The target is a CARD domain-containing protein from Oncorhynchus, or possibly one domain of it.

Target sequence: LAVDQLRFVRPKFVENVTEPTIKRLLDGLLQKKVVNDDEKDSVNVIAERADKARAIIDMVLKKGINACLILKTLLCEFDPFFFSDLCLS

Starting nanobody, numbered sequentially along the chain: QVQLVESGGGLVRPGGSLRLSCAASGSSISTYSMGWYRQAPGKQRELVARINTDGRAYYADSVKGRFTISRDNAKNAVYLQMNSLKPEDTAVYYCNAVDVESGGVQYWGQGTQVTVSS

This is the structural model for those sequences.
Amino acid sequence: LAVDQLRFVRPKFVENVTEPTIKRLLDGLLQKKVVNDDEKDSVNVIAERADKARAIIDMVLKKGINACLILKTLLCEFDPFFFSDLCLS
Amino acid sequence: QVQLVESGGGLVRPGGSLRLSCAASGSSISTYSMGWYRQAPGKQRELVARINTDGRAYYADSVKGRFTISRDNAKNAVYLQMNSLKPEDTAVYYCNAVDVESGGVQYWGQGTQVTVSS
Repeated sequence: LAVDQLRFVRPKFVENVTEPTIKRLLDGLLQKKVVNDDEKDSVNVIAERADKARAIIDMVLKKGINACLILKTLLCEFDPFFFSDLCLS
Repeated sequence: QVQLVESGGGLVRPGGSLRLSCAASGSSISTYSMGWYRQAPGKQRELVARINTDGRAYYADSVKGRFTISRDNAKNAVYLQMNSLKPEDTAVYYCNAVDVESGGVQYWGQGTQVTVSS
């Protein structure tokens, strides 16, 4: 399941996702209506990259399987080498 | 459901060029992120290049400036132009499709051998 996949890769996602990828993921999640403007703003005010990453993946995991599938797709589009590294491919 | 068939592999001398083709059938690739992976004997398969639905391309550092990925949605095909080939490029090359509308379902071709040797 996509939820289980993301939960498994969570440590590697948090440790290694870059700030530029975080920004593109947030924009994509907003466009796909996985998050709203308040949720995006709540992540943007976080100072530390790793804490932004935690906020994003935990918010997506909490929202269920469709949200997780959308995050996987956005990773493939915005950071394909990281997507490959996480063994999501 | 998409089926992928690679062609264009072969034996080439260092410094030479090859153009790989990936023919897709069963579905239009217009909603797929398309990629080329390679696997050398005894090594892990690695992403070489990927081209998204909007035409944006990404490359492994080892091939930047030498390889070009392109897509032709009208012909339902993806290409990898490989220039300035090196012995290190020797591998089986696989076409990969990721369905961006179905949660990242993936399809793979059978692979085509590229051998760069004197």

Every structure and every statement about binding here comes from prediction, and nothing has been measured.

The first mutant makes two CDR2 changes, R50Q and Y58L, and ranks lower than the starting nanobody, which remains the parent sequence. In the parent, R50 lies against the target's C76 and P80, while Y58 covers target P80 and F81 and hydrogen-bonds to the backbone of E77. The mutant cannot be placed reliably, so its contacts are unknown. Both new side chains are shorter, and leucine cannot make that hydrogen bond, so either could be responsible.

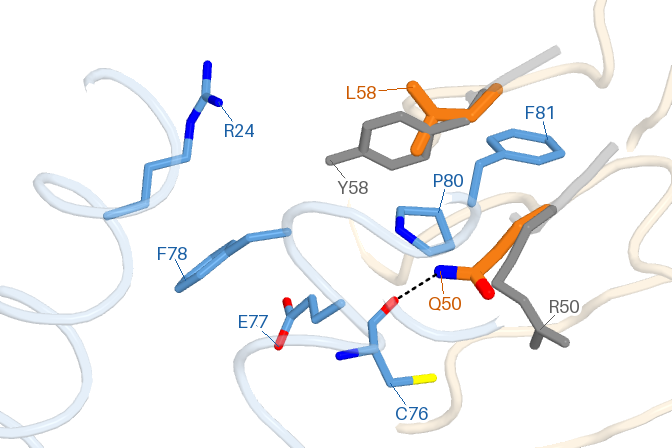
R50Q and Y58L near target C76, E77, P80 and F81, with old side chains in gray, new ones in orange and target residues in blue. In every panel, a dashed line is a polar contact in that particular model; some don't hold up in repeat predictions, and the text doesn't count them.

With R50L and V100L, predicted affinity falls sharply. V100, in CDR3, normally rests on the target's helical residues T73 and E77. Leucine may be too long there, or too short to replace R50, but the binding mode is too uncertain to tell.

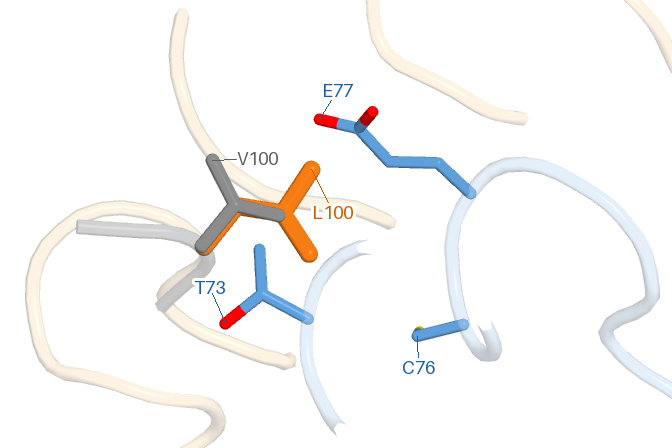
V100L beside target T73, C76 and E77.

Pairing V100E with G103V is expected to reduce affinity greatly. No dependable complex emerges, though a glutamate in V100's place would plausibly be repelled by target E77. The binder's G103 only grazes target L69 and T73, and valine could crowd that spot or restrict the CDR3 backbone.

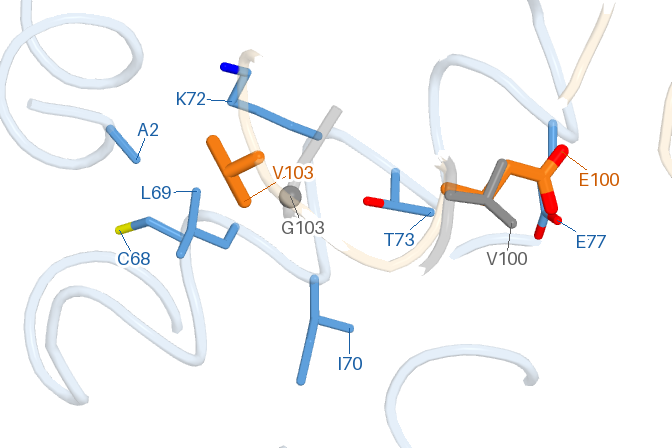
V100E and G103V laid onto the parent's pose, near target L69, T73 and E77.

The R56W and Q106Y mutant ranks lower. The binder's R56 sits near target R24, so tryptophan removes a pairing of like charges. However, the binder also gives up Q106, which hydrogen-bonds to the backbone of target L88 and leans on S89. With the mutant's position unresolved, any benefit from relieving the repulsion stays hidden.

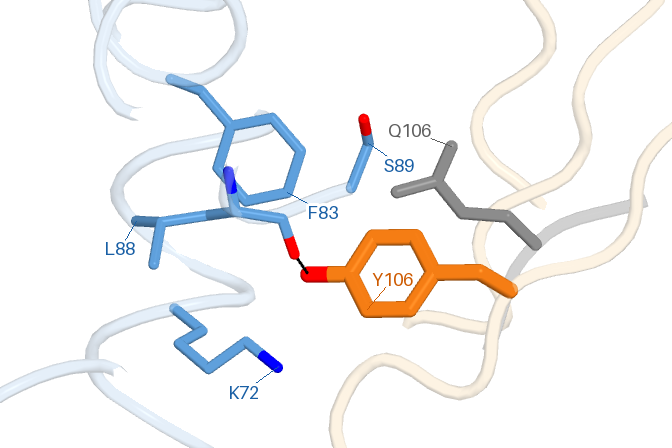
Q106Y with target K72, F83, L88 and S89.

Predicted affinity drops steeply with V98E and V100K. In the parent, V98 sits against target C76, a largely nonpolar contact that probably suits a carboxylate poorly. A lysine at binder position 100 could in principle pair with target E77, but there is no trustworthy model to show it doing so.

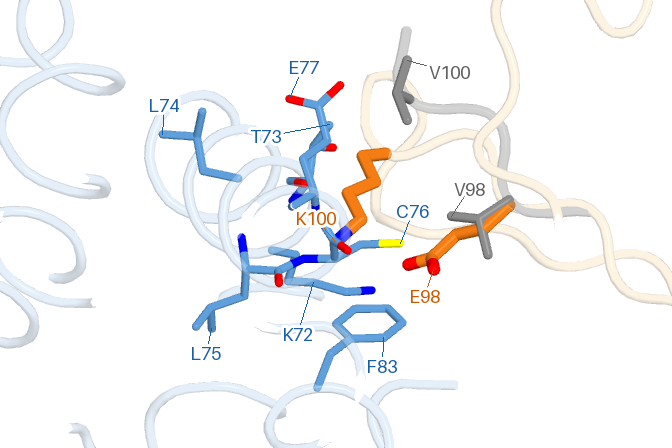
V98E and V100K laid onto the parent's pose, near target T73, C76 and E77.

Combining Y58L with G103P is expected to reduce affinity, and leaves the docking uncertain. Y58L has now appeared in two lower-ranked mutants, which suggests that the tyrosine's broad ring matters against target P80 and F81. Proline also stiffens CDR3, however, so the loss cannot be assigned to Y58L alone.

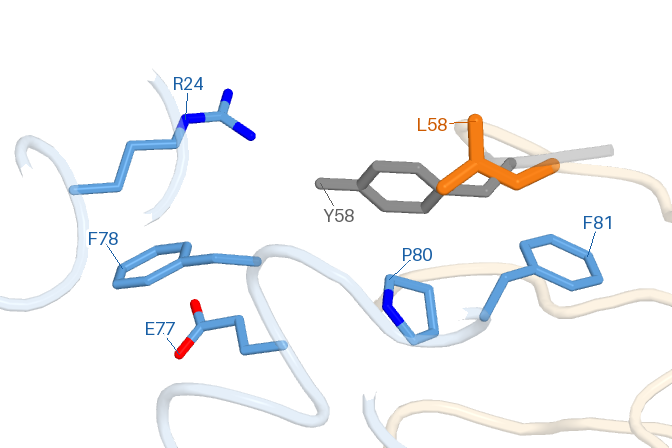
Y58L near target E77, P80 and F81.

For Y59T with Q106L, predicted affinity falls. The binder's Y59 has only marginal contact with target F81, whereas Q106 makes a hydrogen bond to the L88 backbone that a leucine side chain cannot. That is a plausible cost, although the mutant has no settled placement to confirm it.

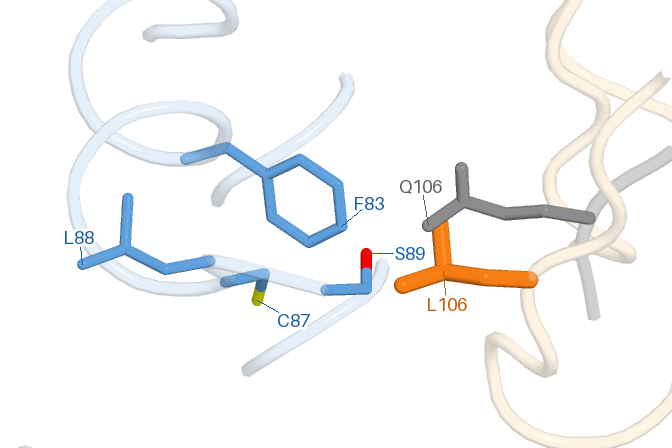
Q106L beside target F83, L88 and S89.

A mutant carrying V100Q and G103D ranks lower, again without a reliable complex. Glutamine is uncharged, so repulsion from target E77 cannot be a general explanation for the results at binder position 100. The compact shape of valine may be what fits, or the aspartate may be unwelcome near the target's nonpolar L69.

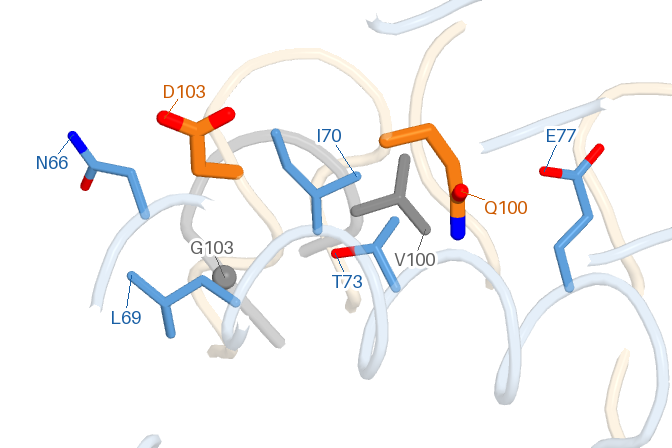
V100Q and G103D near target L69, T73 and E77.

With N52T and G104A, predicted affinity rises, and this mutant becomes the parent sequence. The binder's G104 only brushed target T73, while alanine's added methyl group settles against both K72 and T73. In CDR2, T52 still touches target E77 but lacks the asparagine's hydrogen bond to its backbone. The neighbours take over: binder T53 now hydrogen-bonds to E77, and R56 to its backbone.

There are costs too, as binder D54 comes near the like-charged E77 and Q106 loses its bond to target L88. The gain may come from the snugger CDR3 contact, the rearranged hydrogen bonds, or both.

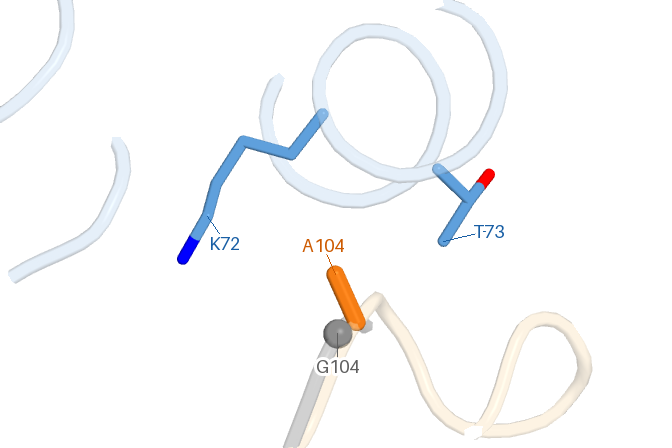
G104A with target K72 and T73.

Adding S33Y and V98A to this parent is expected to reduce affinity severely. V98 now touches target F83 as well as C76, and alanine would probably leave that hydrophobic site underfilled. S33, in CDR1, skims target C76 and E77, where a tyrosine may not have room. Neither idea can be checked, since the mutant finds no convincing position.

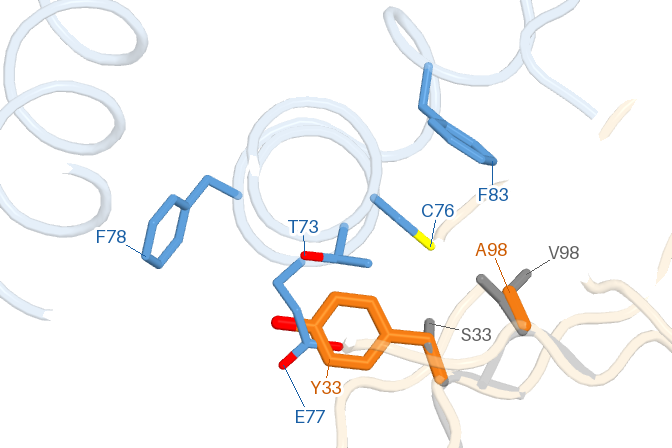
S33Y and V98A laid onto the parent's pose, near target C76, E77 and F83.

Y59Q together with Q106Y ranks far lower and gives no credible binding mode. Even without its hydrogen bond, the parent's Q106 lies against target F83 and S89. An aromatic ring might seem a natural partner for F83, yet both mutants containing Q106Y have lost ground. Losing Y59, despite its slight contact with target F81, could also contribute.

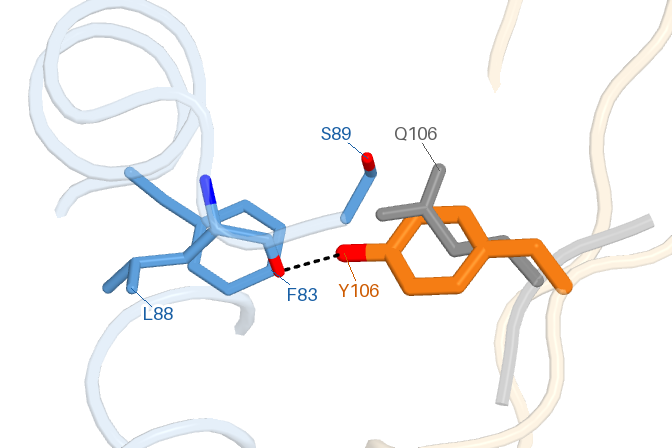
Q106Y beside target F83, L88 and S89.

Predicted affinity falls a long way with R50Y and T52I. The parent's R50 contacts target C76 and P80, and its T52 contacts E77. The new arrangement is unresolved, but a rigid ring may be a poor substitute for arginine's long, flexible chain, and isoleucine puts a larger, nonpolar group beside an acidic residue.

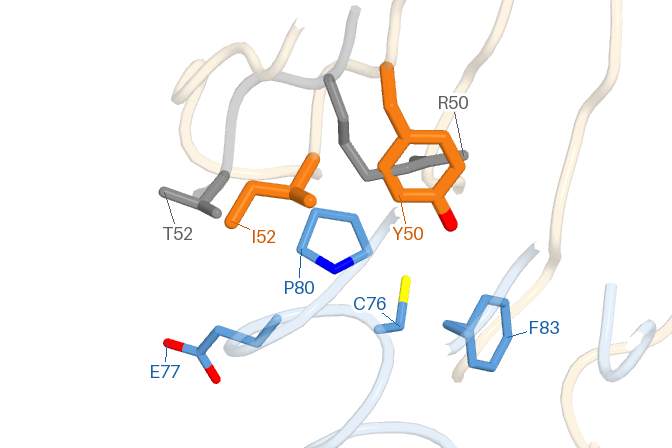
R50Y and T52I near target C76, E77 and P80.

The combination of S33R and V100I also ranks much lower, with no secure placement. Isoleucine is only slightly larger than V100, which rests on target E77 in this parent. Arginine is far larger than S33, and might crowd the area around target C76 despite a charge that complements E77.

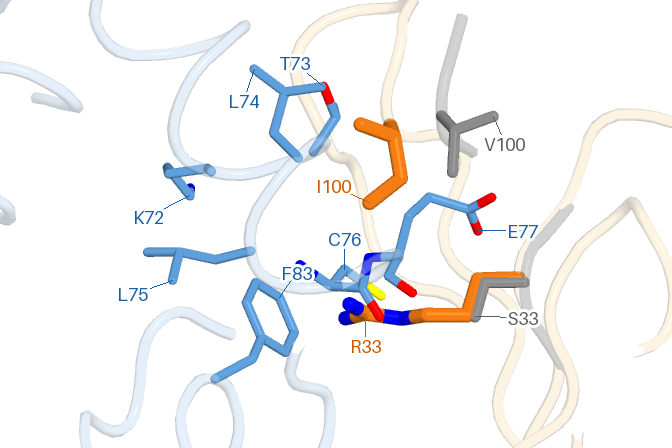
S33R and V100I laid onto the parent's pose, near target T73, C76 and E77.

Changing Y58S and Y59G is expected to reduce affinity, and here the new contacts can be read. Y58 lay firmly on target P80 and F81, but serine hardly reaches them. G59 keeps the faint contact with F81 that Y59 had, and binder T53 loses its hydrogen bond to target E77. The missing ring at position 58 is the likeliest cause, though glycine could also loosen CDR2.

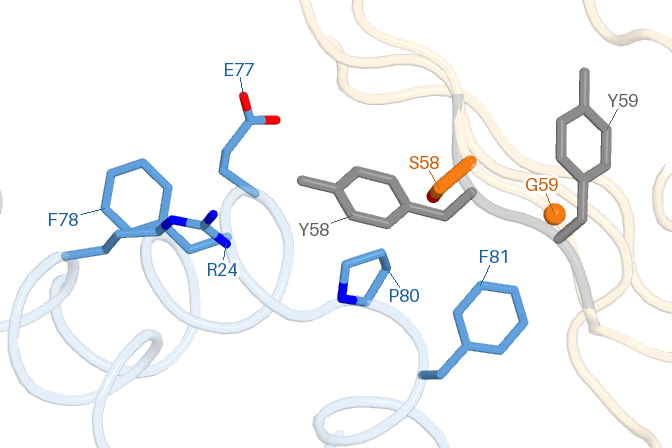
Y58S and Y59G near target E77, P80 and F81.

With T53P and D99G, predicted affinity falls heavily. Proline has neither a hydroxyl nor a backbone NH, so it cannot donate a hydrogen bond to target E77 as T53 does. The binder's D99 makes only glancing contact with target T73, but may help shape CDR3. The complex is too uncertain to separate these effects.

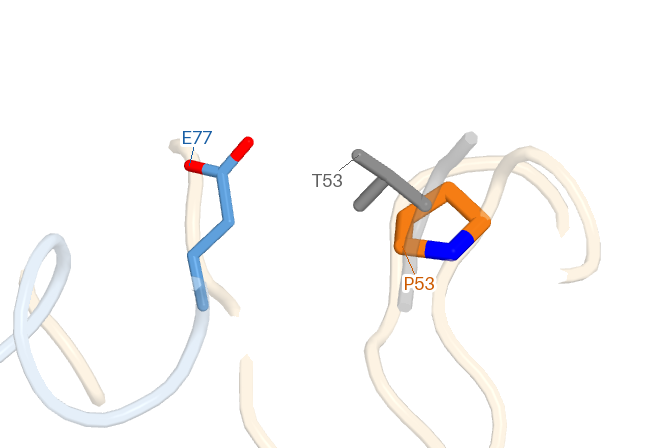
T53P beside target E77.

The T52L and S102E mutant ranks far lower and cannot be docked with confidence. The binder's S102 has no persistent target contact, so the contacts say little about that change. Leucine, like isoleucine earlier, brings nonpolar bulk to where T52 meets target E77, hinting that this position needs something small or polar.

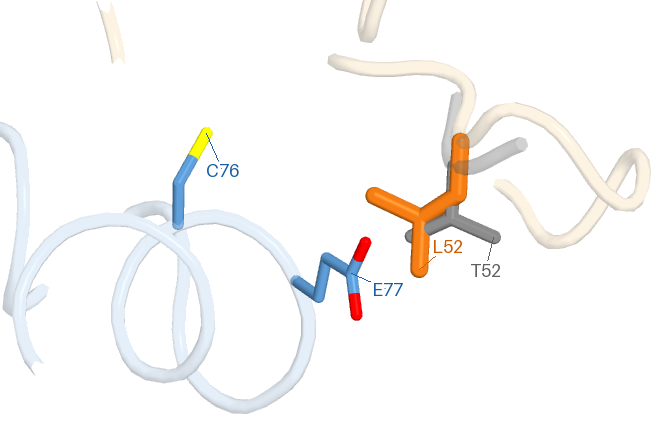
T52L near target C76 and E77.

T52S with V98M is expected to enhance affinity greatly, and both changes are kept. Methionine retains valine's contacts with target C76 and F83 and extends to T73, as suits a longer, flexible hydrophobic side chain. S52 makes only light contact with target E77, while binder T53 now lies against that residue and adds a backbone hydrogen bond to it.

Binder D54 is no longer close to E77, and Q106 regains its bond to the backbone of target L88. Methionine may fill its site better while serine makes room for T53, but neither change is tested alone.

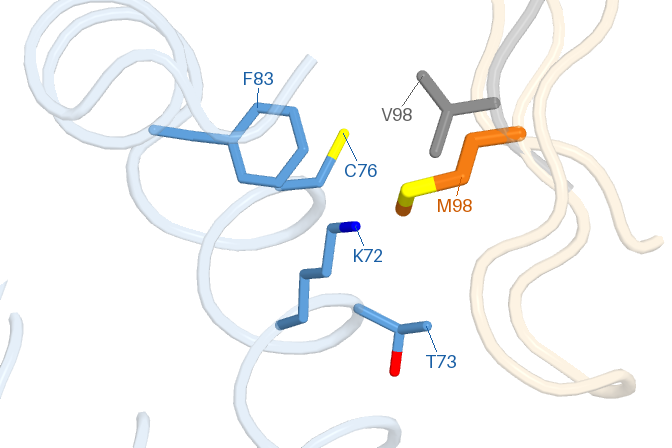
V98M with target K72, T73, C76 and F83.

This mutant is the best design overall. It differs from the start by N52S, V98M and G104A and ranks far higher, with a moderately confident predicted interface.

Final sequence: QVQLVESGGGLVRPGGSLRLSCAASGSSISTYSMGWYRQAPGKQRELVARISTDGRAYYADSVKGRFTISRDNAKNAVYLQMNSLKPEDTAVYYCNAMDVESGAVQYWGQGTQVTVSS

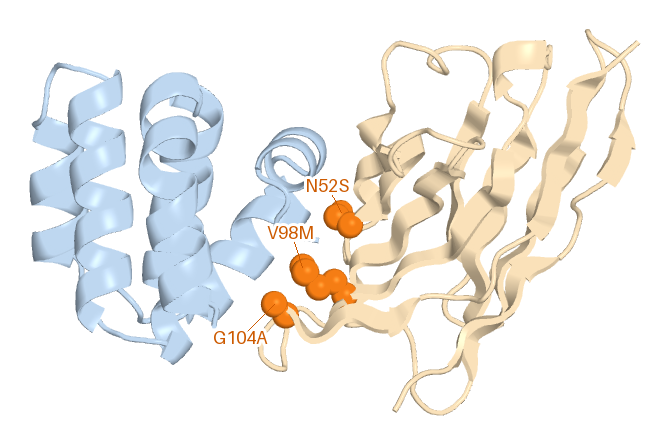
The whole final complex, with the target in pale blue, the binder in pale orange and the side chains that differ from the start as orange spheres.

For this target, the predictions favor hydrophobic cover of a mostly helical surface, with well-placed hydrogen bonds around it. Target T73, C76 and F83 suit a long, flexible side chain such as the binder's M98, and K72 accommodates the small A104. Target P80 and F81 suit the aromatic Y58, supported by framework L47 on both, A60 on F81, and R50 across C76 and P80.

Target E77 is the polar focus, taking hydrogen bonds from binder T53 and Y58, with a small S52 and a compact V100 alongside. At the target's C-terminal loop, binder Q106 bonds to the L88 backbone and framework Y37 to S89. Binder E101 adds a salt bridge to target K32, while R56 remains near the like-charged R24.

The predictions argue against bulky side chains at binder positions 33 and 52, alanine or glutamate at 98, proline at 53, and the replacements tried for R50, Y58, Y59, V100, G103 and Q106. Because every change came paired with another, these warnings describe tendencies and do not establish the effect of any single residue.